# Varying a minibinder against microtubule associated protein 1 light chain 3 gamma

The target is microtubule associated protein 1 light chain 3 gamma, from Amniota.

Target sequence: MQPLQTYQVVRPFKQRKSFATRVEEVASIRGKFPTKIPVIVERYQREKYLPLLDKTKFLVPQELTMTQFITIIRSRMALSNTQAFYLLVNNRSLASMSLTLAEVYRNYKDEDGFLYMTYASQEMFGGFLTIGNCKECLLKT

Starting binder: SAARRRLLRRLRRQIRAAKRAMQRKIDERHEEARRRKASGESAEEVRDSFLDLSELAPMLKYLLRLIARYRAAQ

In silico complex, binder last:
């Protein structure tokens, strides 16, 4: 018997959609909803404990804080209060959790206009407290 | 105290209910998007590919307030 997550291989959004298509989607949605931020949230490729989200594309009110946003994402996963949950924002260090999506968007949006985020459990981030891809770096240092 | 334990139980129930209400709203949007796609309505296809969190913001504020009260009562 195998976990359902081992049967679901999901290509990253940038590999599913061309750059031109991604730019067009952002232009369309930002034109209709200029106060909302288009966000892509994907599971870290080597994540072993957190489930996949059923939707990876979000429209987020620009005044929402990162704390509020993470609370929503956690609620969709039915995570216990003890289950760690961390985000990388555009493959970079996690900003202050009190920042609004507007502030994060301005500083971290991709060239295609989407704001990209990757989530992982504390075990993955525990090895990369400053956010990186080497899980063992903190354990050896 | 018994009063504090009763308050904590009430707050836990309210927190679970708020999380379920948010999930129901999300499920409704997914169902609506599936119906539009099945009917061939292409004009809304890009919008429907997103989960719009604007409808969840009031529920989230309420949920965060409940969580803060729970932590203060512990």
């Amino acid at each position: 018997m195998q976990p359902l997550q081992t049967y679901q291989v999901v290509r990253p959004f940038k590999q599913r959609k061309s750059f031109a298509t991604r730019v067009e989607e952002v232009a369309s949605i930002r034109g209709k909803f200029p106060t909302k931020i288009p966000v892509i949230v994907e599971r870290y490729q080597r994540e072993k404990y957190l489930p996949l989200l059923d939707k990876t594309k979000f429209l987020v009110p620009q005044e929402l804080t990162m704390t509020q946003f993470i609370t929503i994402i956690r609620s969709r996963m039915a995570l216990s209060n003890t289950q760690a949950f961390y985000l990388l924002v555009n493959n970079r260090s996690l900003a202050s959790m009190s920042l609004t999506l507007a502030e994060v968007y301005r500083n971290y949006k991709d060239e295609d206009g989407f704001l990209y985020m990757t989530y992982a459990s504390q075990e993955m981030f525990g090895g990369f407290l400053t956010i990186g891809n080497c899980k063992e770096c903190l354990l050896k240092t | 105290s018994a009063a504090r334990r009763r308050l904590l139980r009430r707050l836990r129930r309210q927190i679970r209910a708020a999380k379920r209400a948010m999930q129901r709203k999300i499920d409704e949007r997914h169902e609506e998007a599936r119906r539009r796609k099945a009917s061939g309505e292409s004009a809304e296809e890009v919008r429907d590919s997103f989960l719009d969190l604007s409808e969840l913001a009031p529920m989230l504020k309420y949920l965060l307030r409940l969580i803060a009260r729970y932590r203060a009562a512990q």

All structures and binding effects described here are inferred by computation rather than observed.

## The central loop and its flanking helices

Carrying F50K, the binder is predicted to bind more weakly than the template, the best design so far. Phe50, in the binder's loop, rests against the target's Ile29, Pro38, Lys57, Phe58, Leu59 and Phe114. The mutant cannot be placed reliably, probably because this largely hydrophobic pocket suits a ring better than a charge.

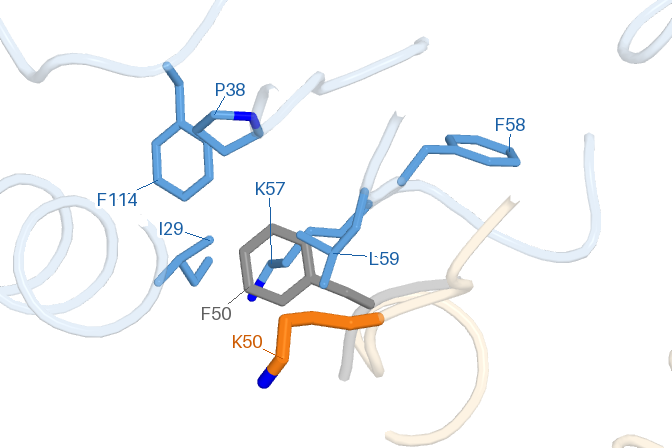
F50K among the target's Ile29, Pro38, Phe58 and Phe114, with the old side chain gray, the new one orange and target residues blue. These views use one predicted model apiece and draw its polar contacts as dashes; the description keeps to bonds found in a majority of the models.

The next mutant combines R47K and L53M, and is computed to destabilize binding. Arg47, in helix 2, lies against the target's Ile29 and Phe33. Leu53, in the loop, contacts the target's Phe58, Val60, Phe69 and Ile72 and shares a backbone hydrogen bond with its Leu59. Both replacements are conservative, yet the mutant's position is uncertain, and neither can be blamed alone.

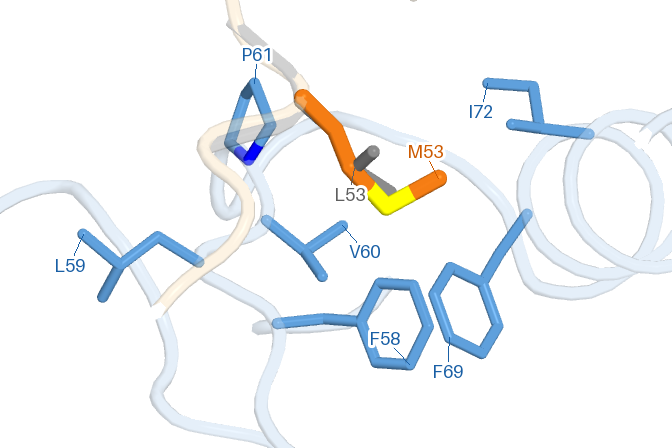
L53M near the target's Phe58, Val60, Phe69 and Ile72.

Set against the template, D48Q comes out worse in the model. The backbone of Asp48, in helix 2, hydrogen-bonds to the target's Lys55, which glutamine hardly reaches. Losing a negative charge near that lysine may also matter.

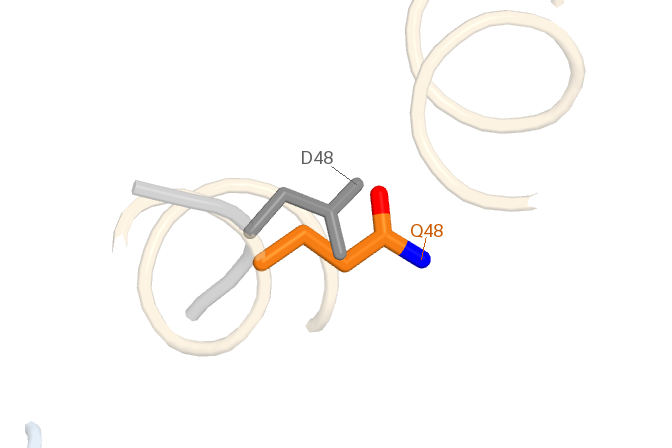
D48Q, with no target residue close enough to be drawn.

Binding after D52R is expected to be greatly reduced. The loop's Asp52 touches the target's Leu59 and forms a salt bridge with its Lys36. Arginine would turn that attraction into repulsion, which may be why no dependable binding mode emerges.

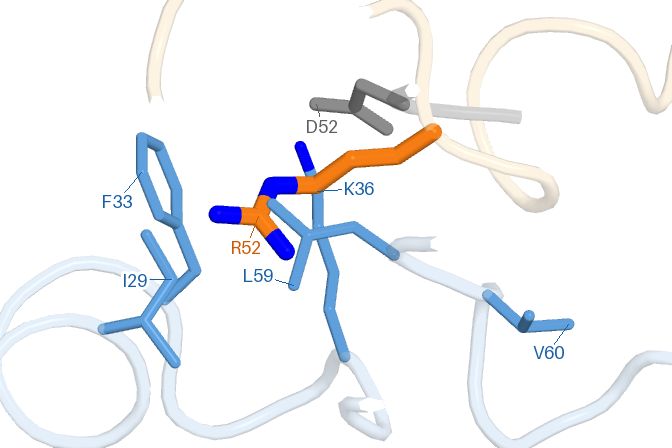
D52R overlaid on the template's pose, near the target's Lys36 and Leu59.

The predicted verdict on L53Y is much weaker binding. The mutant has no well-defined placement, suggesting that leucine's hydrophobic pocket poorly accommodates a rigid ring tipped with a hydroxyl.

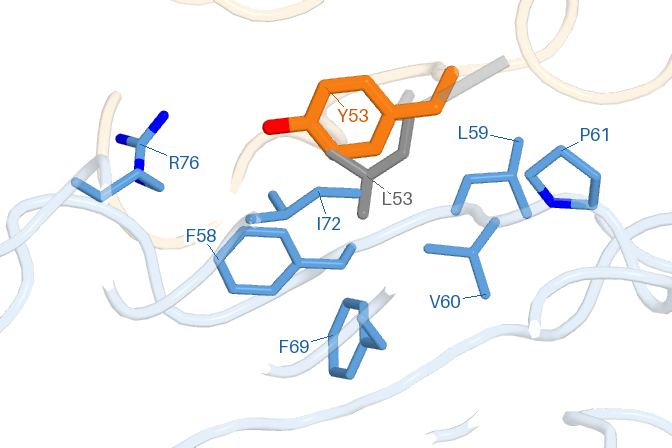
L53Y near the target's Phe58, Val60, Phe69 and Ile72.

With R47W and F50E together, the modelled interaction is far weaker than the template's, and its geometry is unresolved. Burying glutamate in place of Phe50 is probably costly, although the bulky tryptophan at 47 could contribute too.

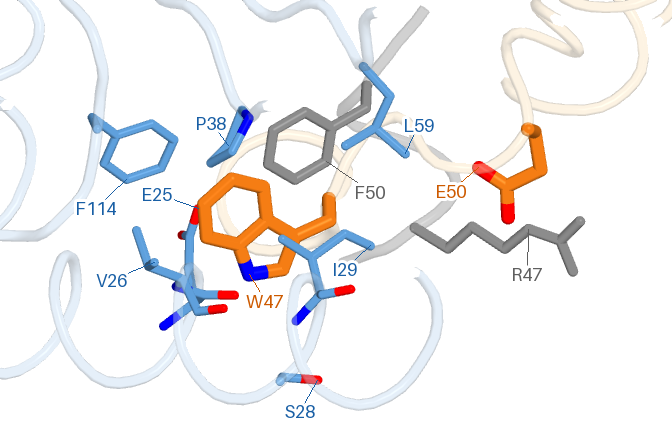
R47W and F50E overlaid on the template's pose, near the target's Glu25, Ile29 and Phe114.

L53H is computed to be strongly destabilizing for binding, and leaves the docking in doubt. Histidine is smaller than tyrosine but still polar and flat, so the pocket around Leu53 seems sensitive to more than size.

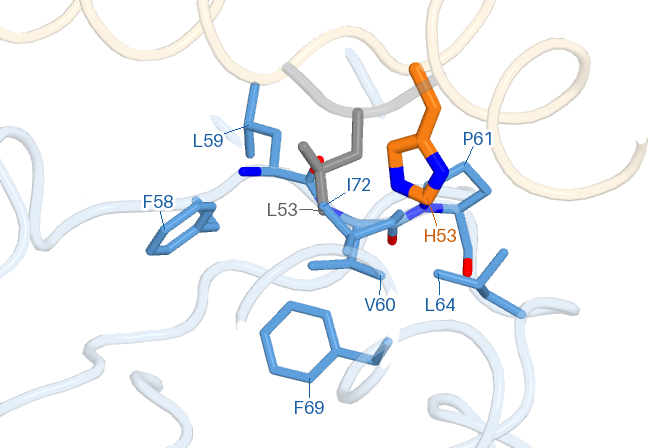
L53H overlaid on the template's pose, near the target's Phe58, Val60 and Phe69.

Relative to the template, the pair L53W and K61L is predicted to be worse, with no trustworthy pose. Lys61, in helix 3, only grazes the target's Gln68. Crowding by tryptophan in the leucine pocket is therefore the likelier cause, though this mutant cannot isolate it.

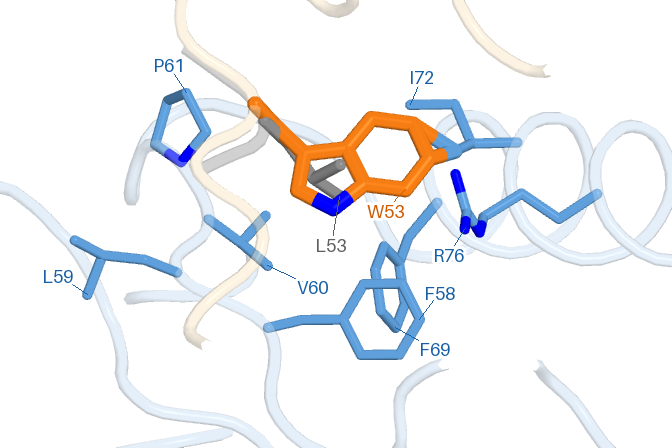
L53W near the target's Phe58, Phe69, Ile72 and Arg76.

After I26D, expected binding drops sharply. Ile26, in helix 1, leans on the target's Arg76. Aspartate might seem a natural partner for arginine, but the model finds no convincing arrangement. Nonpolar packing may count for more here, and aspartate also favors helices poorly.

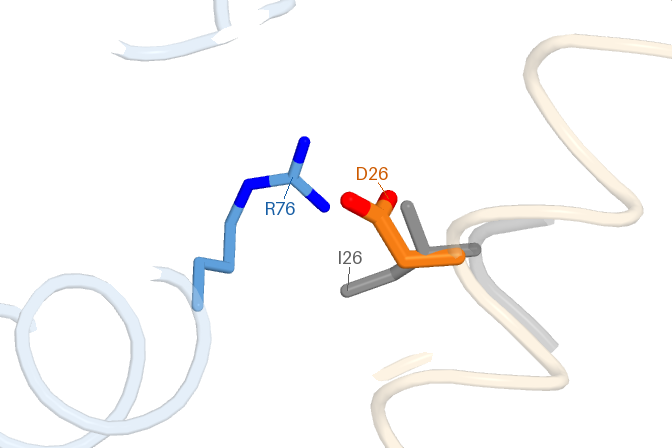
I26D overlaid on the template's pose, beside the target's Arg76.

The computed verdict on F50Y with D52R is a large loss of binding, again without a settled pose. D52R already causes a large predicted loss alone, so this mutant reveals little about tyrosine at 50.

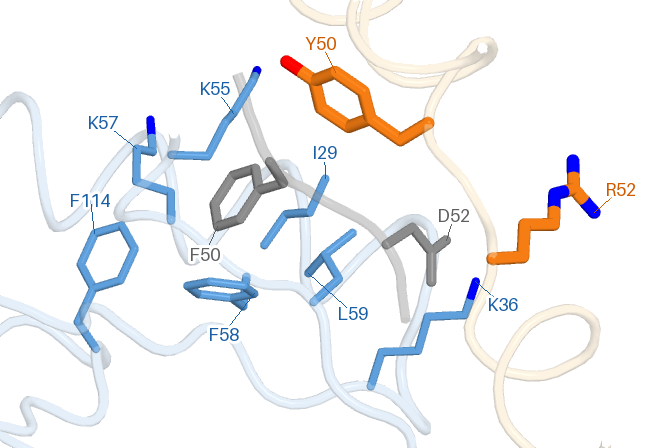
F50Y and D52R overlaid on the template's pose, near the target's Ile29, Lys36 and Phe114.

## Helix 1 beside the target's Ile72

Carrying M22F, the binder forms a stronger predicted interaction than the template. Met22 just brushes the target's Ser75, whereas phenylalanine packs against its Ile72, plausibly extending the hydrophobic contact around the binder's Leu53. The binder's Glu44 also gains a salt bridge to the target's Arg16. This mutant becomes the template.

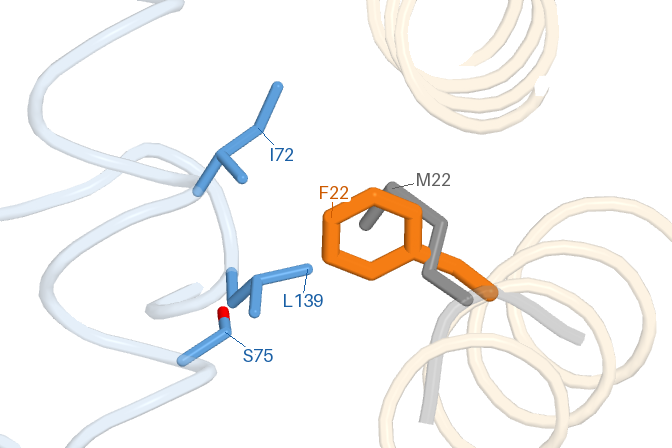
M22F near the target's Ile72, Ser75 and Leu139, with the old binder overlaid on the new pose.

## Helix 2 and the loop

D48W is modelled as severely destabilizing for binding. In the current template, Asp48 forms a salt bridge with the target's Arg16 and a backbone hydrogen bond to its Lys57. The mutant's placement is unreliable. Like glutamine earlier, tryptophan removes the charge and adds length, suggesting that a small acid suits these basic surroundings.

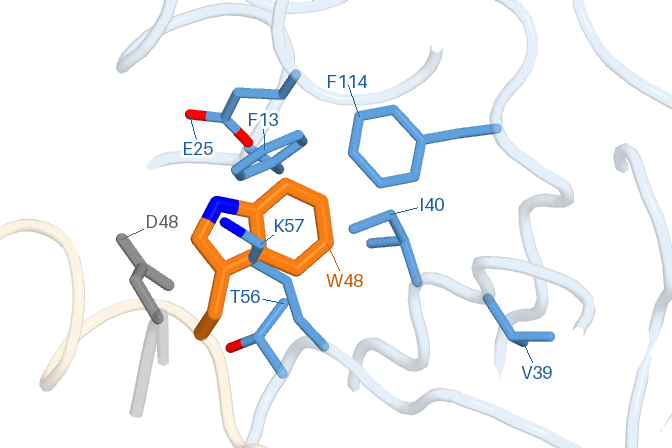
D48W overlaid on the template's pose, near the target's Phe13, Glu25 and Lys57.

Compared with the template, R47Y fares worse in the prediction. Arg47 now lies against the target's Asp54 and Lys55, pairing its backbone with the target's Thr56. With tyrosine the binder shifts, and the ring meets the target's Ile29, Phe33 and Leu59 instead. Binder Glu44 trades its salt bridge with target Arg16 for one with Lys32. The new contacts apparently do not repay those given up.

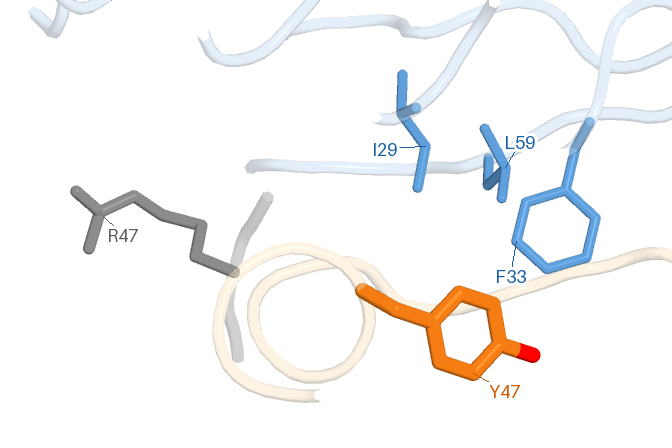
R47Y near the target's Ile29, Phe33 and Leu59, with the old binder overlaid on the new pose.

Binding after F50W is expected to be greatly improved. Tryptophan touches the same target residues as phenylalanine, and its larger ring system probably fills the pocket more fully. In helix 3, Leu63 gains contact with the target's Leu139, and Arg71 hydrogen-bonds to the backbone of the target's Lys140. The template now carries M22F and F50W.

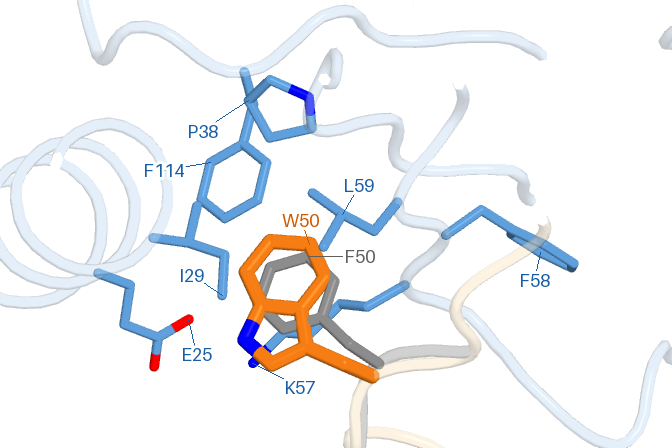
F50W among the target's Ile29, Pro38, Lys57, Phe58, Leu59 and Phe114.

For R47I, the predicted verdict is reduced binding. Isoleucine keeps the backbone bond to the target's Thr56 and the contact with its Lys55, but loses its Asp54. The binder also gives up the Glu44 salt bridge and the contacts of Leu64 and Arg71 with the target's C-terminal end. Arginine's reach and charge may suit this polar stretch better.

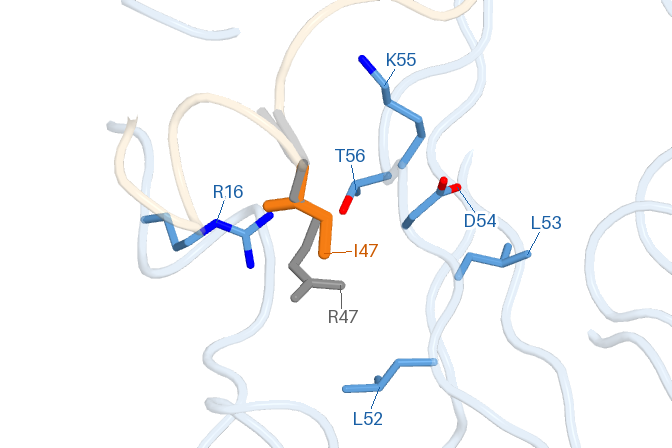
R47I near the target's Asp54, Lys55 and Thr56.

## The faces of helices 3 and 1

With L64A, the binder's computed interaction is weaker than the template's. Leu64, in helix 3, spans the target's Gln68 and Leu138, while alanine touches only Leu138. The binder's Leu63 and Arg71 lose their recently gained contacts too, so leucine's bulk may help seat this helix.

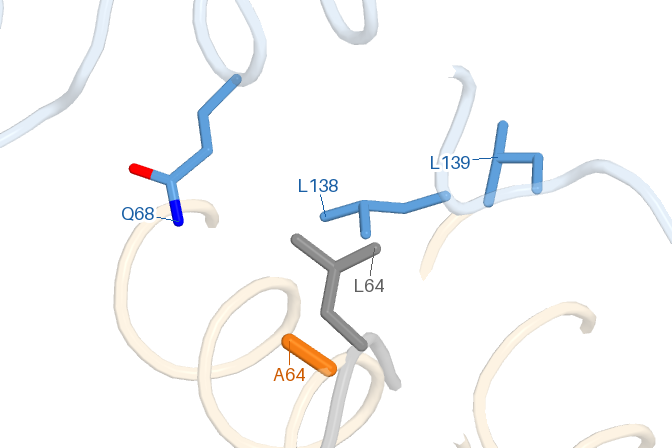
L64A near the target's Gln68, Leu138 and Leu139.

A mutant combining R29H and A33V in helix 1 is predicted to stabilize binding. Histidine, like Arg29, scarcely meets the target's Arg76. Ala33 only skims the target's Asp54, whereas valine packs against both Asp54 and Lys55, though the binder's Leu53 loses contact with the target's Val60. Added packing or less positive charge near Arg76 could explain the gain, and the two replacements cannot be separated. Both are kept.

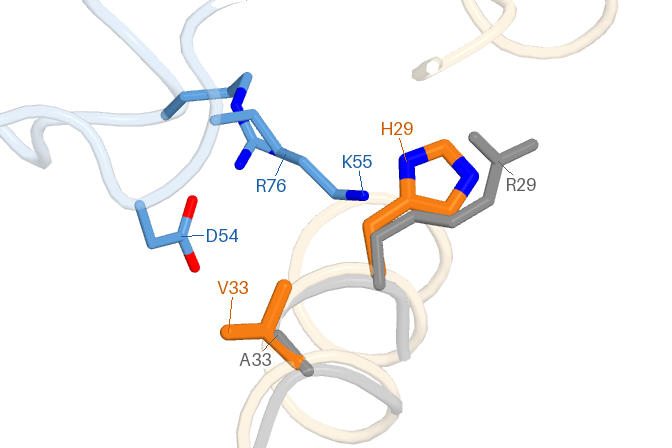
R29H and A33V near the target's Asp54, Lys55 and Arg76.

## What the target wants from a binder

The best design carries M22F, R29H, A33V and F50W. It has a confidently modelled interface and is predicted to bind far better than the starting binder.

Final binder: SAARRRLLRRLRRQIRAAKRAFQRKIDEHHEEVRRRKASGESAEEVRDSWLDLSELAPMLKYLLRLIARYRAAQ

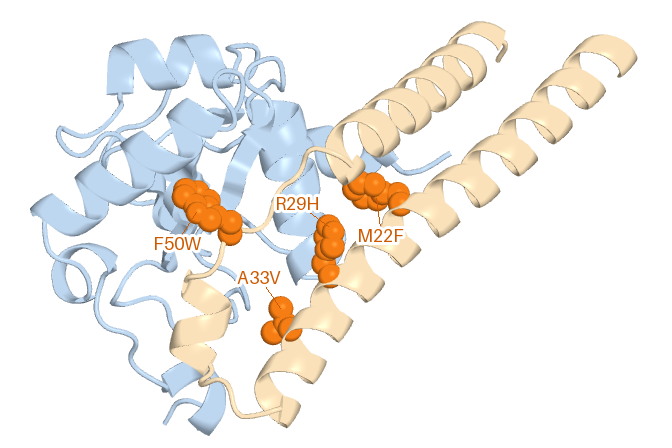
The whole final complex, with the target pale blue, the binder pale orange and side chains that differ from the start as orange spheres.

The predictions favor a loop that pairs its backbone with the target's Lys57 and Leu59 through binder residues 51 and 53, and fills two hydrophobic pockets. The pocket by the target's Ile29 and Phe114 prefers a large aromatic at binder position 50, with tryptophan the best tried. The one by its Phe69 and Ile72 prefers leucine at 53.

Around this core, the models favor aspartates at binder positions 48 and 52, facing the target's Arg16 and Lys36, and arginine at 47 beside its Asp54. Nonpolar support comes from the binder's Phe22, Ile26 and Leu64, while His29 and Val33 are supported only as a pair.

The changes to avoid, by these predictions, are a charge at 50, a ring at 53, a positive charge at 52, an acid at 26, a longer neutral side chain at 48, a hydrophobic one at 47 and trimming 64 to alanine.